# Predicted effects of binder mutations at a nucleoside deaminase surface

## Sequences and site

Target, a nucleoside deaminase from Micrococcales (possibly one domain of it): MLREWTETGLAAALREAEDGVAEGGMPFGAAILHGGEVIALGRNRQVQRGDFLAHAETEAIRDCIERHGRVPEGAVLVATEGPCAMCAGAALITGVRSAIVGEVHHFAGHVSQLRTEGVHVEIVDDRACIDLVTRFRADHADLWARYSAG

Starting binder, a 91-residue minibinder: PPPLPPFLRTPEARREYRREKAREHFREIEELLRKLERNGGGPTEENRKIRRQIRYYFLRVLSDLKEIGDPKLIRRYRRLKRRFRRLRRRQ

Predicted starting complex, target first:
Amino acid sequence: MLREWTETGLAAALREAEDGVAEGGMPFGAAILHGGEVIALGRNRQVQRGDFLAHAETEAIRDCIERHGRVPEGAVLVATEGPCAMCAGAALITGVRSAIVGEVHHFAGHVSQLRTEGVHVEIVDDRACIDLVTRFRADHADLWARYSAG
Amino acid sequence: PPPLPPFLRTPEARREYRREKAREHFREIEELLRKLERNGGGPTEENRKIRRQIRYYFLRVLSDLKEIGDPKLIRRYRRLKRRFRRLRRRQ
């Protein structure tokens, strides 16, 4: 069922985000689903690597391509937060046609860019995704100011 | 509500956190492999779900150990992968 796949993918992405925060990074995670299975993972590593481009979505896409040779047809990109312009572009050029976004409360992202290019995007408004970023922003405002896209 | 993640401050603590997460995921893989072995490894719906979970935890281990050069954990990863591959050959 599509609901089961959404829950599975978002839980995986959220666990990446949580572990990223524990290791001192930004609170963003991603996963790639194919056929209801998580086939790739990513977490924001901007702080860990000193790399402004090390976003969760591009890490998940890179992981997927390294393992599988490509982003397979029918894959779903899952992100805990609205994807920035760079990540939306990466999704488009690698052939992503479907995305699940945990929340856009803290950053609206470029969901409209994806939709304009024909990508189906579901925004879940997942409380755990929202709460993680709420708490991160309260506790680590300086990192948020330095590394967030908004 | 689930507990908030810690925020570890030193590179050493961060690396050890990732090693411990990998160890947790290895233990999950081992438990799931034992279940699969007890079930005989055939193509049942239960075993299909178990195999999916094993593959997921392997992904988590790779994410946990990214850019960590820990030979013992890498060897454990390889041993569990071989054990899992042997189970896919069962009928």
């Amino acid at each position: 069922m599509l609901r089961e796949w959404t829950e599975t993918g978002l839980a995986a992405a959220l666990r990446e985000a949580e572990d990223g925060v524990a290791e001192g990074g930004m609170p963003f995670g991603a996963a790639i689903l194919h056929g209801g299975e998580v086939i790739a993972l990513g977490r924001n590593r901007q702080v860990q690597r000193g790399d402004f481009l090390a976003h969760a979505e591009t890490e998940a896409i890179r992981d997927c391509i390294e393992r599988h040779g490509r982003v397979p047809e029918g894959a779903v990109l899952v992100a805990t937060e609205g994807p920035c312009a760079m990540c939306a572009g990466a999704a488009l050029i690698t052939g992503v046609r479907s995305a699940i976004v945990g929340e856009v409360h803290h950053f609206a992202g470029h969901v409209s860019q994806l939709r304009t290019e024909g990508v189906h995007v579901e925004i879940v408004d997942d409380r755990a995704c929202i709460d993680l970023v709420t708490r991160f922003r309260a506790d680590h405002a300086d990192l948020w100011a330095r590394y967030s896209a908004g | 509500p689930p507990p908030l993640p810690p925020f570890l401050r030193t590179p050493e603590a961060r690396r050890e956190y990732r090693r411990e997460k990998a160890r947790e995921h290895f233990r999950e893989i081992e438990e799931l492999l034992r279940k699969l072995e007890r079930n005989g490894g055939g193509p049942t719906e239960e075993n299909r779900k178990i195999r999916r979970q094993i593959r997921y935890y392997f992904l988590r281990v790779l994410s946990d150990l990214k850019e960590i050069g820990d030979p013992k954990l890498i060897r454990r990863y390889r041993r569990l992968k071989r054990r899992f591959r042997r189970l896919r050959r069962r009928q």

Enzymes of this family remove amino groups from nucleosides or nucleobases. All structures and binding outcomes below are computed, and no measured affinity stands behind them.

The target site combines three kinds of surface. Its helices offer acids (E16, E18, D19, E23) next to bases (R15, R127, R135). A strand presents V38, I39, A40 and L41, with E37 at one end and R43 at the other. Between the two, A22, V21, G24, H140 and L143 form a more apolar patch.

The starting binder meets this surface with an N-terminal loop and two helices. In the loop, F7 lies against V21, G24, H140 and L143, and L8 shares a backbone-to-backbone hydrogen bond with A22. In helix 1, R14, Y17 and R18 face D19 and E23. In helix 2, L59 and Y56 cover the strand, R55 pairs with E37, and R60 forms salt bridges with E16 and D19. Each variant below is compared with the running best, which at first is this starting binder.

## 1. R18F/K21R/R52A

Per the model, R18F/K21R/R52A probably does not alter affinity for the target. In helix 1, R18 forms a salt bridge with target E23 and sits near the like-charged R45; F18 keeps only the packing against E23. K21 merely grazes D19, whereas R21 forms salt bridges with D19 and E23. In helix 2, A52 still rests against E37, as R52 does. The pose shifts, and the loop residues L4 and P5 lose some of their packing. The new charge pairs at position 21 may offset the one lost at 18. The running best is unchanged.

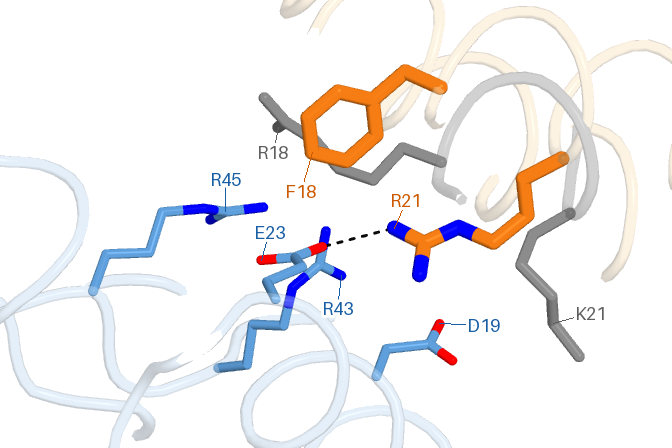
Close-up of R18F and K21R with target residues D19, E23, R43 and R45; the old side chains are gray, the new ones orange and the target residues blue. Here and below, any dashes link polar atoms that lie close in one sampled model; a bond that most other predictions lack is treated as absent in the text.

## 2. P5V/F7L/K66R

Of the two, the running best and the P5V/F7L/K66R variant, the better predicted binder of the target is the running best. In the loop, P5 lies against E18, V21 and L132, while V5 only skims A22. F7 reaches V21, G24, H140 and L143; L7 keeps G24 and H140 alone. In helix 2, K66 sits among target arginines R45 and R49, and R66 instead forms salt bridges with D63 and E66. Y17 also loses its hydrogen bond to D19. Leucine, smaller than phenylalanine, probably covers less of the apolar patch, though the three mutations are not separated. None is carried forward.

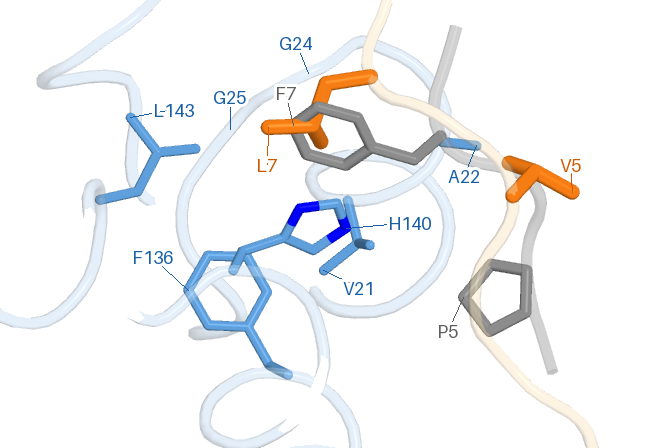
Close-up of P5V and F7L with target residues V21, A22, G24, G25, F136, H140 and L143.

## 3. F7L/L59N/R60K

Entry for F7L/L59N/R60K; relative to the running best, predicted binding deteriorates by a wide margin. The model settles on no dependable placement for this variant, so only the old contacts can be read. F7 covers the apolar patch around V21 and L143. L59, in the middle of helix 2, lies against V38, I39, A40, L41 and R67. R60 pairs with E16 and D19, and lysine would keep that positive charge. L59N may be costly because it sets a polar side chain against a largely apolar strand, but no variant isolates it. The starting binder remains the reference.

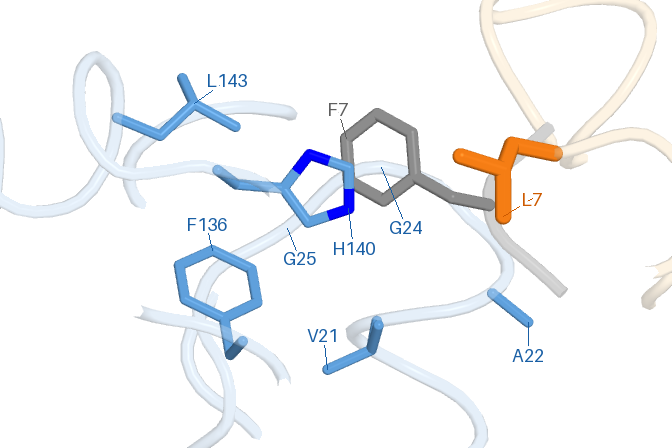
Close-up of F7L, with the variant laid onto the earlier design's pose, and target residues V21, A22, G24, G25, F136, H140 and L143.

## 4. R55K/R60A/L62D

With R55K/R60A/L62D installed, the binder is predicted to prove far inferior. Again the modelled placement is too uncertain for new contacts to be read. All three positions lie in helix 2. R55 forms a salt bridge with E37, and R55K preserves the charge. R60 bridges E16 and D19 while resting against R15 and L41, and alanine can do none of the charge pairing. L62 has only slight contact with R67, where aspartate would bring an opposite charge. The old contacts do not show why the drop is so large, nor which mutation drives it. All three are dropped.

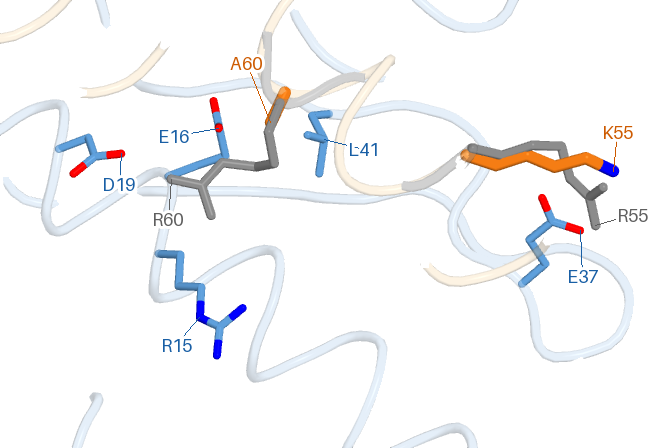
Close-up of R55K and R60A, with the variant laid onto the earlier design's pose, and target residues R15, E16, D19, E37 and L41.

## 5. P6M/L8Y/K21H

Binding by the P6M/L8Y/K21H variant is predicted to trail that of the running best by a large margin. Here too the model gives no trustworthy pose. In the loop, P6 rests against A22, and L8 joins A22 through a backbone-to-backbone hydrogen bond. K21, in helix 1, makes slight contact with D19. Tyrosine is much bulkier than leucine, so L8Y may disturb the loop where it runs close to A22. That remains a guess, since the three mutations arrive together. The running best stays as it was.

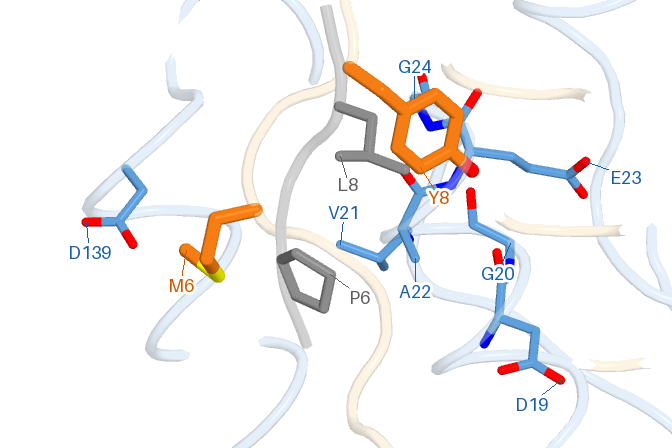
Close-up of P6M and L8Y, with the variant laid onto the earlier design's pose, and target residues D19, G20, V21, A22, E23, G24 and D139.

## 6. P6K/F7M/L62E

With P6K/F7M/L62E, the predicted affinity of the binder for the target rises. In the loop, K6 makes lighter contact with A22 than P6 does. M7 keeps V21, G24 and H140 but gives up L143. In helix 2, L62 hardly meets R67, whereas E62 forms a salt bridge with it. Elsewhere, L8 and Y17 gain packing against E23, while P5 loses E18, V21 and L132. The clearest gain is the opposite-charge pair between E62 and R67, which may account for part of the improvement; the other two mutations cannot be ruled in or out. All three are carried forward.

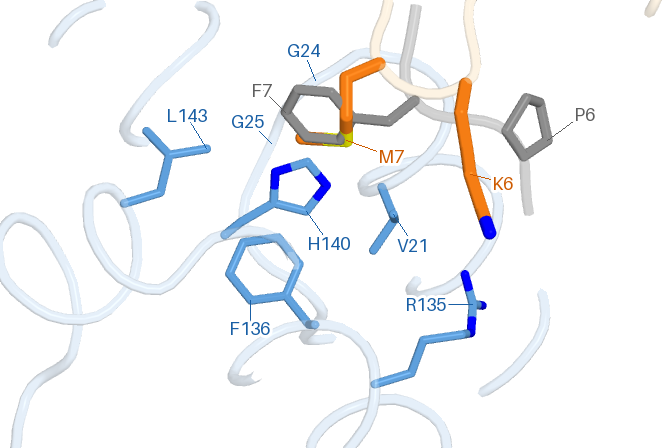
Close-up of P6K and F7M with target residues V21, G24, G25, R135, F136, H140 and L143.

## 7. P3S/K21R/D64S

Per the model, P3S/K21R/D64S probably boosts affinity for the target. P3, near the binder's N-terminus, has no steady contact, and S3 just reaches R135. In helix 1, K21 sits near the like-charged R15; R21 stays near it but adds a salt bridge with D19. In helix 2, neither D64 nor S64 holds a steady target contact. Around them, L4 gains V21, P5 regains E18, and Y17 moves its packing from E23 to D19. The R21–D19 charge pair is a plausible contributor, though not an isolated one. All three mutations join the running best.

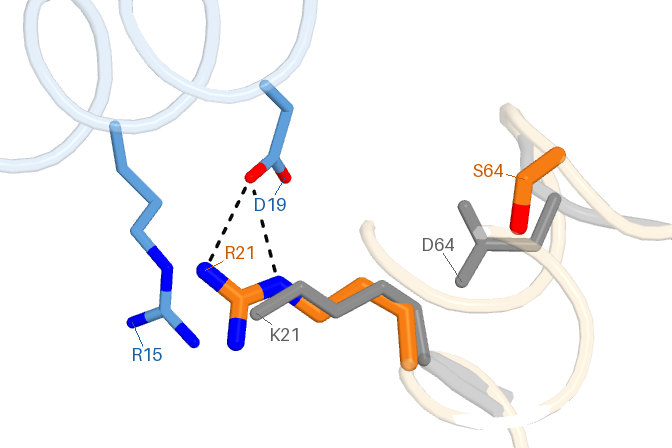
Close-up of K21R and D64S with target residues R15 and D19.

## 8. P2K/L4I/P5V

Of the two, the running best and the P2K/L4I/P5V variant, the better predicted binder of the target is the variant. All three mutations lie in the N-terminal loop. P2 has slight contact with E18, and K2 has none that lasts. L4 lies against V21, R135, F136 and D139, while I4 covers D131 and R135. V5 keeps the packing against E18 and adds A22. The small apolar contact between V5 and A22 may help, but the contacts as a whole explain the gain only in part. P5V also appears in variant 2, which is predicted to be weaker, so its effect seems to depend on its company. All three are carried forward.

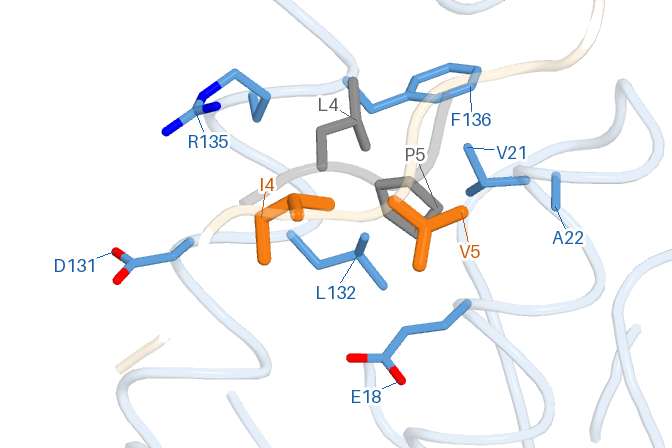
Close-up of L4I and P5V with target residues E18, V21, A22, D131, L132, R135 and F136.

## 9. L8P/R60A/S63R

Entry for L8P/R60A/S63R; relative to the running best, predicted binding deteriorates sharply. L8 holds a backbone-to-backbone hydrogen bond with A22; P8 still touches A22 and E23, but the bond is gone. In helix 2, A60 loses the salt bridges with E16 and D19 and keeps only a light touch on L41. S63 has slight contacts with E16, R43 and R45, whereas R63 pairs with D63 of the target but comes close to R45. The pose shifts, and V5, Y17 and R18 each lose packing. Proline's restricted backbone hydrogen bonding may explain the lost link to A22. The running best stands.

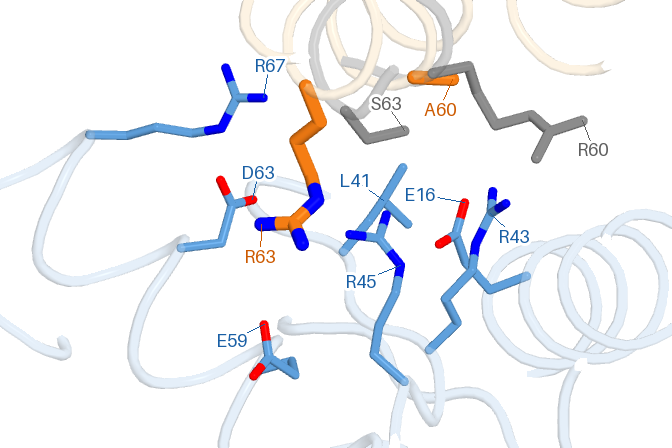
Close-up of R60A and S63R with target residues E16, L41, R43, R45, E59, D63 and R67.

## 10. P1G/R18F/H25D

With P1G/R18F/H25D installed, the binder is predicted to prove equivalent. P1 only brushes R127, and G1 has no steady contact. In helix 1, R18 forms a salt bridge with E23; F18 gives that up and spreads over D19, E23 and R43. H25 touches nothing steadily, while D25 forms a salt bridge with R15. R60 loses its salt bridges with E16 and D19, yet S63 and E67 both gain polar contacts with R43. The new charge pairs may balance those lost. None of the mutations is carried forward.

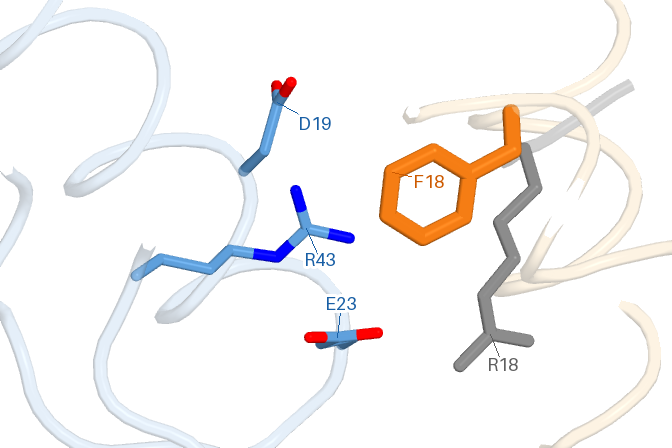
Close-up of R18F with target residues D19, E23 and R43.

## 11. L8P/S63R/R75E

Binding by the L8P/S63R/R75E variant is predicted to trail that of the running best by a large margin. As in variant 9, P8 loses the backbone hydrogen bond with A22, here keeping only packing against E23. R63 gains a salt bridge with E16 and a hydrogen bond to the backbone of L41, but lies near R43 and R45. Position 75, in helix 3, has no steady target contact before or after. V5, Y17 and R18 again lose packing. Like charge around R63 may add to the cost. Since R60 is intact here, R60A is not needed for a loss of this size, but L8P and S63R remain unseparated. The running best is kept.

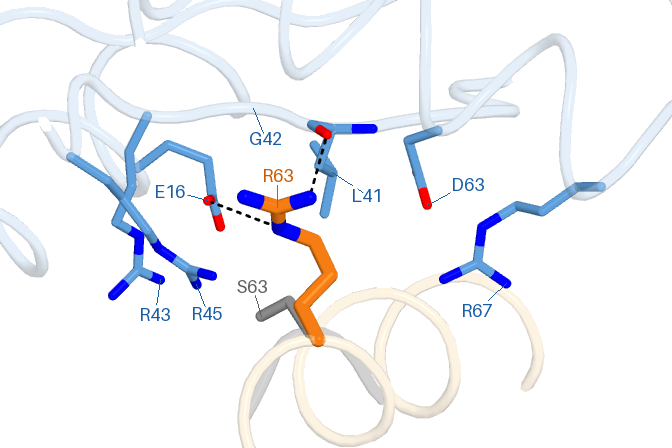
Close-up of S63R with target residues E16, L41, G42, R43, R45, D63 and R67.

## 12. H25D/R60A/E67I

With H25D/R60A/E67I, the predicted affinity of the binder for the target stays where it was. D25, in helix 1, forms a salt bridge with R15 where H25 has no steady contact. In helix 2, A60 retains slight contact with R15 and L41 but loses the salt bridges with E16 and D19. I67 grazes R45, which E67 does not steadily reach. R55 and L59 gain packing against E37 and A40. The D25–R15 pair may compensate for the charge pairs lost at position 60. R60A is therefore tolerable in this company, and the running best does not change.

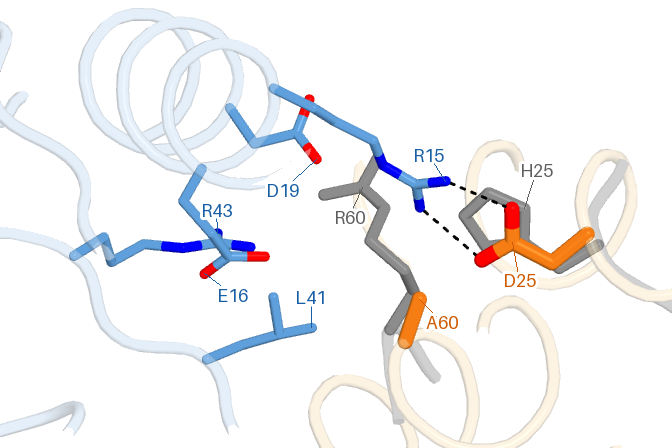
Close-up of H25D and R60A with target residues R15, E16, D19, L41 and R43.

## 13. M7L/R14M/R60H

Per the model, M7L/R14M/R60H probably lowers affinity for the target, and by a large amount. In the loop, M7 lies against G24, F136, H140 and L143, while L7 has no steady contact at all. In helix 1, R14 makes a hydrogen bond to the backbone of E23; M14 keeps the packing but not the bond. In helix 2, H60 retains a hydrogen bond to D19 and packing on L41 but no salt bridge. V5, Y17 and R18 lose contacts as well. Leucine's shorter reach may leave the apolar patch uncovered, though R14M could also contribute. The running best is retained.

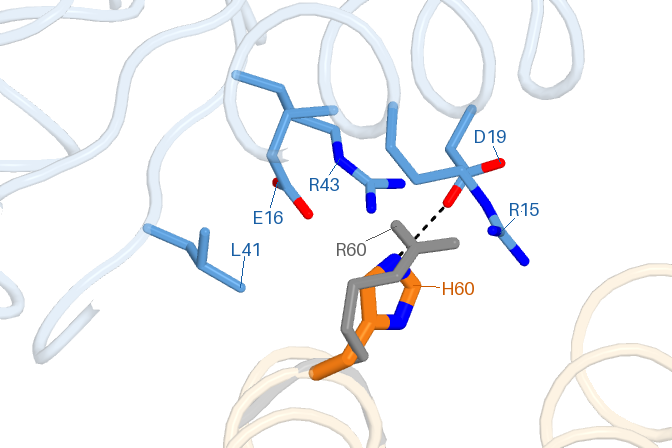
Close-up of R60H with target residues R15, E16, D19, L41 and R43.

## 14. S3N/R18E/L59A

Of the two, the running best and the S3N/R18E/L59A variant, the better predicted binder of the target is, by a wide margin, the running best. No reliable pose emerges, so the new contacts are unknown. S3 has a slight contact with R135. R18 forms a salt bridge with E23, where glutamate would place like charge. L59 lies against V38, I39, L41 and R67, and alanine has far less side chain to cover them. Lost apolar cover at 59 and repulsion at 18 are both plausible causes, and nothing here separates them. No mutation is carried forward.

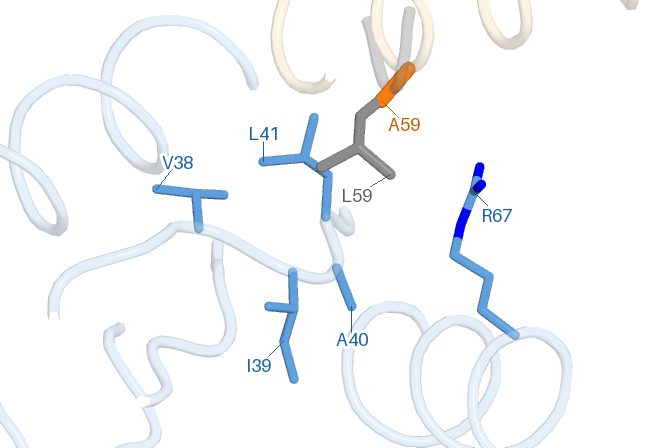
Close-up of L59A, with the variant laid onto the earlier design's pose, and target residues V38, I39, A40, L41 and R67.

## 15. P1E/R18T/Y56F

Entry for P1E/R18T/Y56F; relative to the running best, predicted binding deteriorates greatly. E1 gains a salt bridge with R135, while T18 loses all steady contact with E23. In helix 2, Y56 rests against A12, V38 and L41. The variant adopts a different pose, in which F56 meets L2, E7, L10, V124 and D126 instead. Phenylalanine lacks only tyrosine's hydroxyl, and the old contacts show no hydrogen bond made by that group, so they do not explain the move. The running best stays in place.

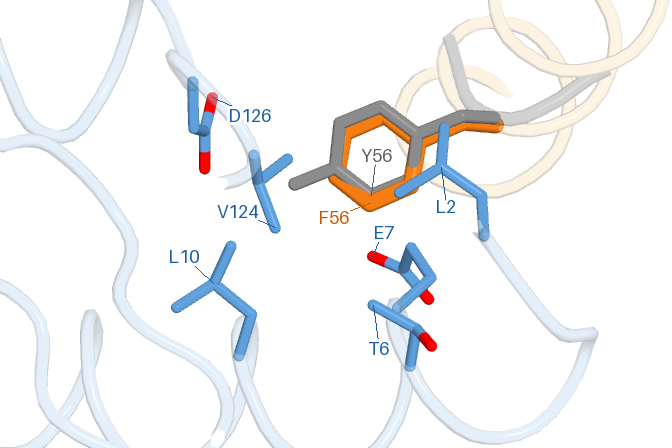
Close-up of Y56F, with the old binder laid onto the new pose, and target residues L2, T6, E7, L10, V124 and D126.

## 16. P1G/R18H/R52Y

With P1G/R18H/R52Y installed, the binder is predicted to prove an equal of the running best. G1 gives up the faint contact of P1 with R127. H18 replaces the salt bridge to E23 with a hydrogen bond and stays packed against it. In helix 2, R52 lies against E37, and Y52 covers both G36 and E37. S63 and E67 gain polar contacts with R43 and R45. Histidine's remaining polar link to E23 may be enough to hold position 18. The mutations are not adopted.

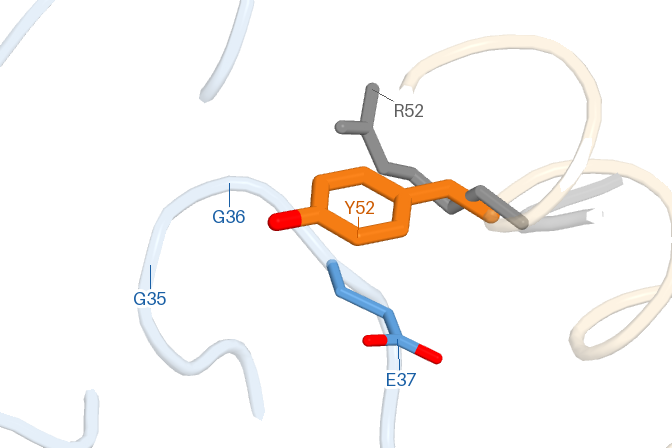
Close-up of R52Y with target residues G35, G36 and E37.

## 17. Y17H/R52A/R60Q

Binding by the Y17H/R52A/R60Q variant is predicted to trail that of the running best by a large margin. In helix 1, Y17 makes a hydrogen bond to D19 and rests against D19 and A22; H17 scarcely meets either. A52 still lies against E37. Q60 loses the salt bridges with E16 and D19 and keeps slight contact with R15 and L41. R18 also loses its packing on E23. The smaller histidine may fail to fill tyrosine's place, and variants 1 and 12 show that R52A and R60A can each be tolerated in other company. Still, the loss cannot be assigned to Y17H alone.

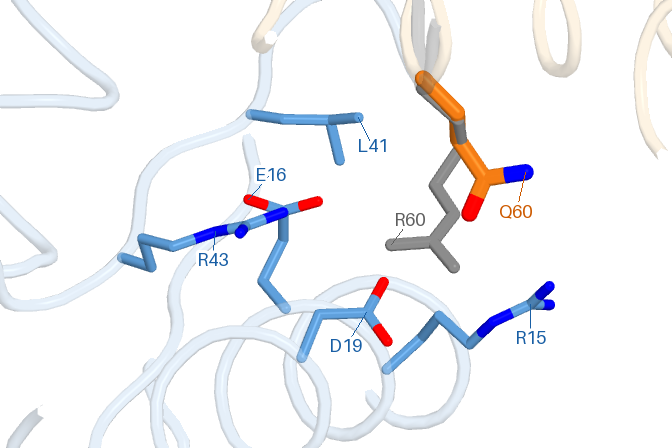
Close-up of R60Q with target residues R15, E16, D19, L41 and R43.

## Final design

The overall best is the variant from section 8, which carries P2K/P3S/L4I/P5V/P6K/F7M/K21R/L62E/D64S relative to the starting binder. Its predicted affinity is far above that of the start.

Final binder: PKSIVKMLRTPEARREYRRERAREHFREIEELLRKLERNGGGPTEENRKIRRQIRYYFLRVESSLKEIGDPKLIRRYRRLKRRFRRLRRRQ

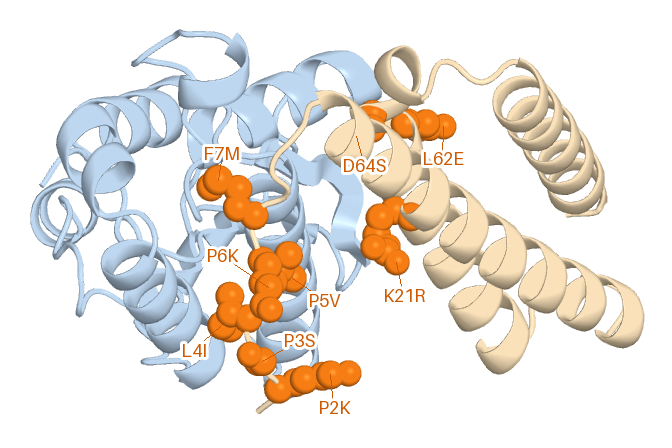
The whole final complex, with the target in pale blue, the binder in pale orange and the side chains that differ from the start as orange spheres.

## What this target wants from a binder

The predictions favor a loop that fits closely against A22 and the patch beside it. Position 7 wants a long or large apolar side chain: phenylalanine and methionine both serve, while leucine appears only in weaker variants and loses contacts wherever they can be read. Position 8 is best left as leucine, since tyrosine and proline both occur only in large losses, always with other mutations.

Helix 1 faces acids, chiefly D19 and E23. Tyrosine at 17 and arginine at 14 and 21 suit them. Position 18 is more forgiving: phenylalanine and histidine are tolerated in company, whereas glutamate and threonine occur only in large losses.

In helix 2, L59 should stay large and apolar against V38, I39 and L41, and Y56 is best kept, although the reason is unclear. Glutamate at 62 suits R67. Arginine at 60 pairs with E16 and D19, but its loss is sometimes tolerated. Position 52 accepts alanine or tyrosine near E37. At 63, a small serine looks safer than arginine, which crowds R43 and R45, though both arginine variants also carry L8P.

The main things to avoid are polar or shortened side chains against the strand, acids facing E23, and added positive charge near R43 and R45. Because most mutations were tested in groups, these remain predicted preferences rather than settled rules.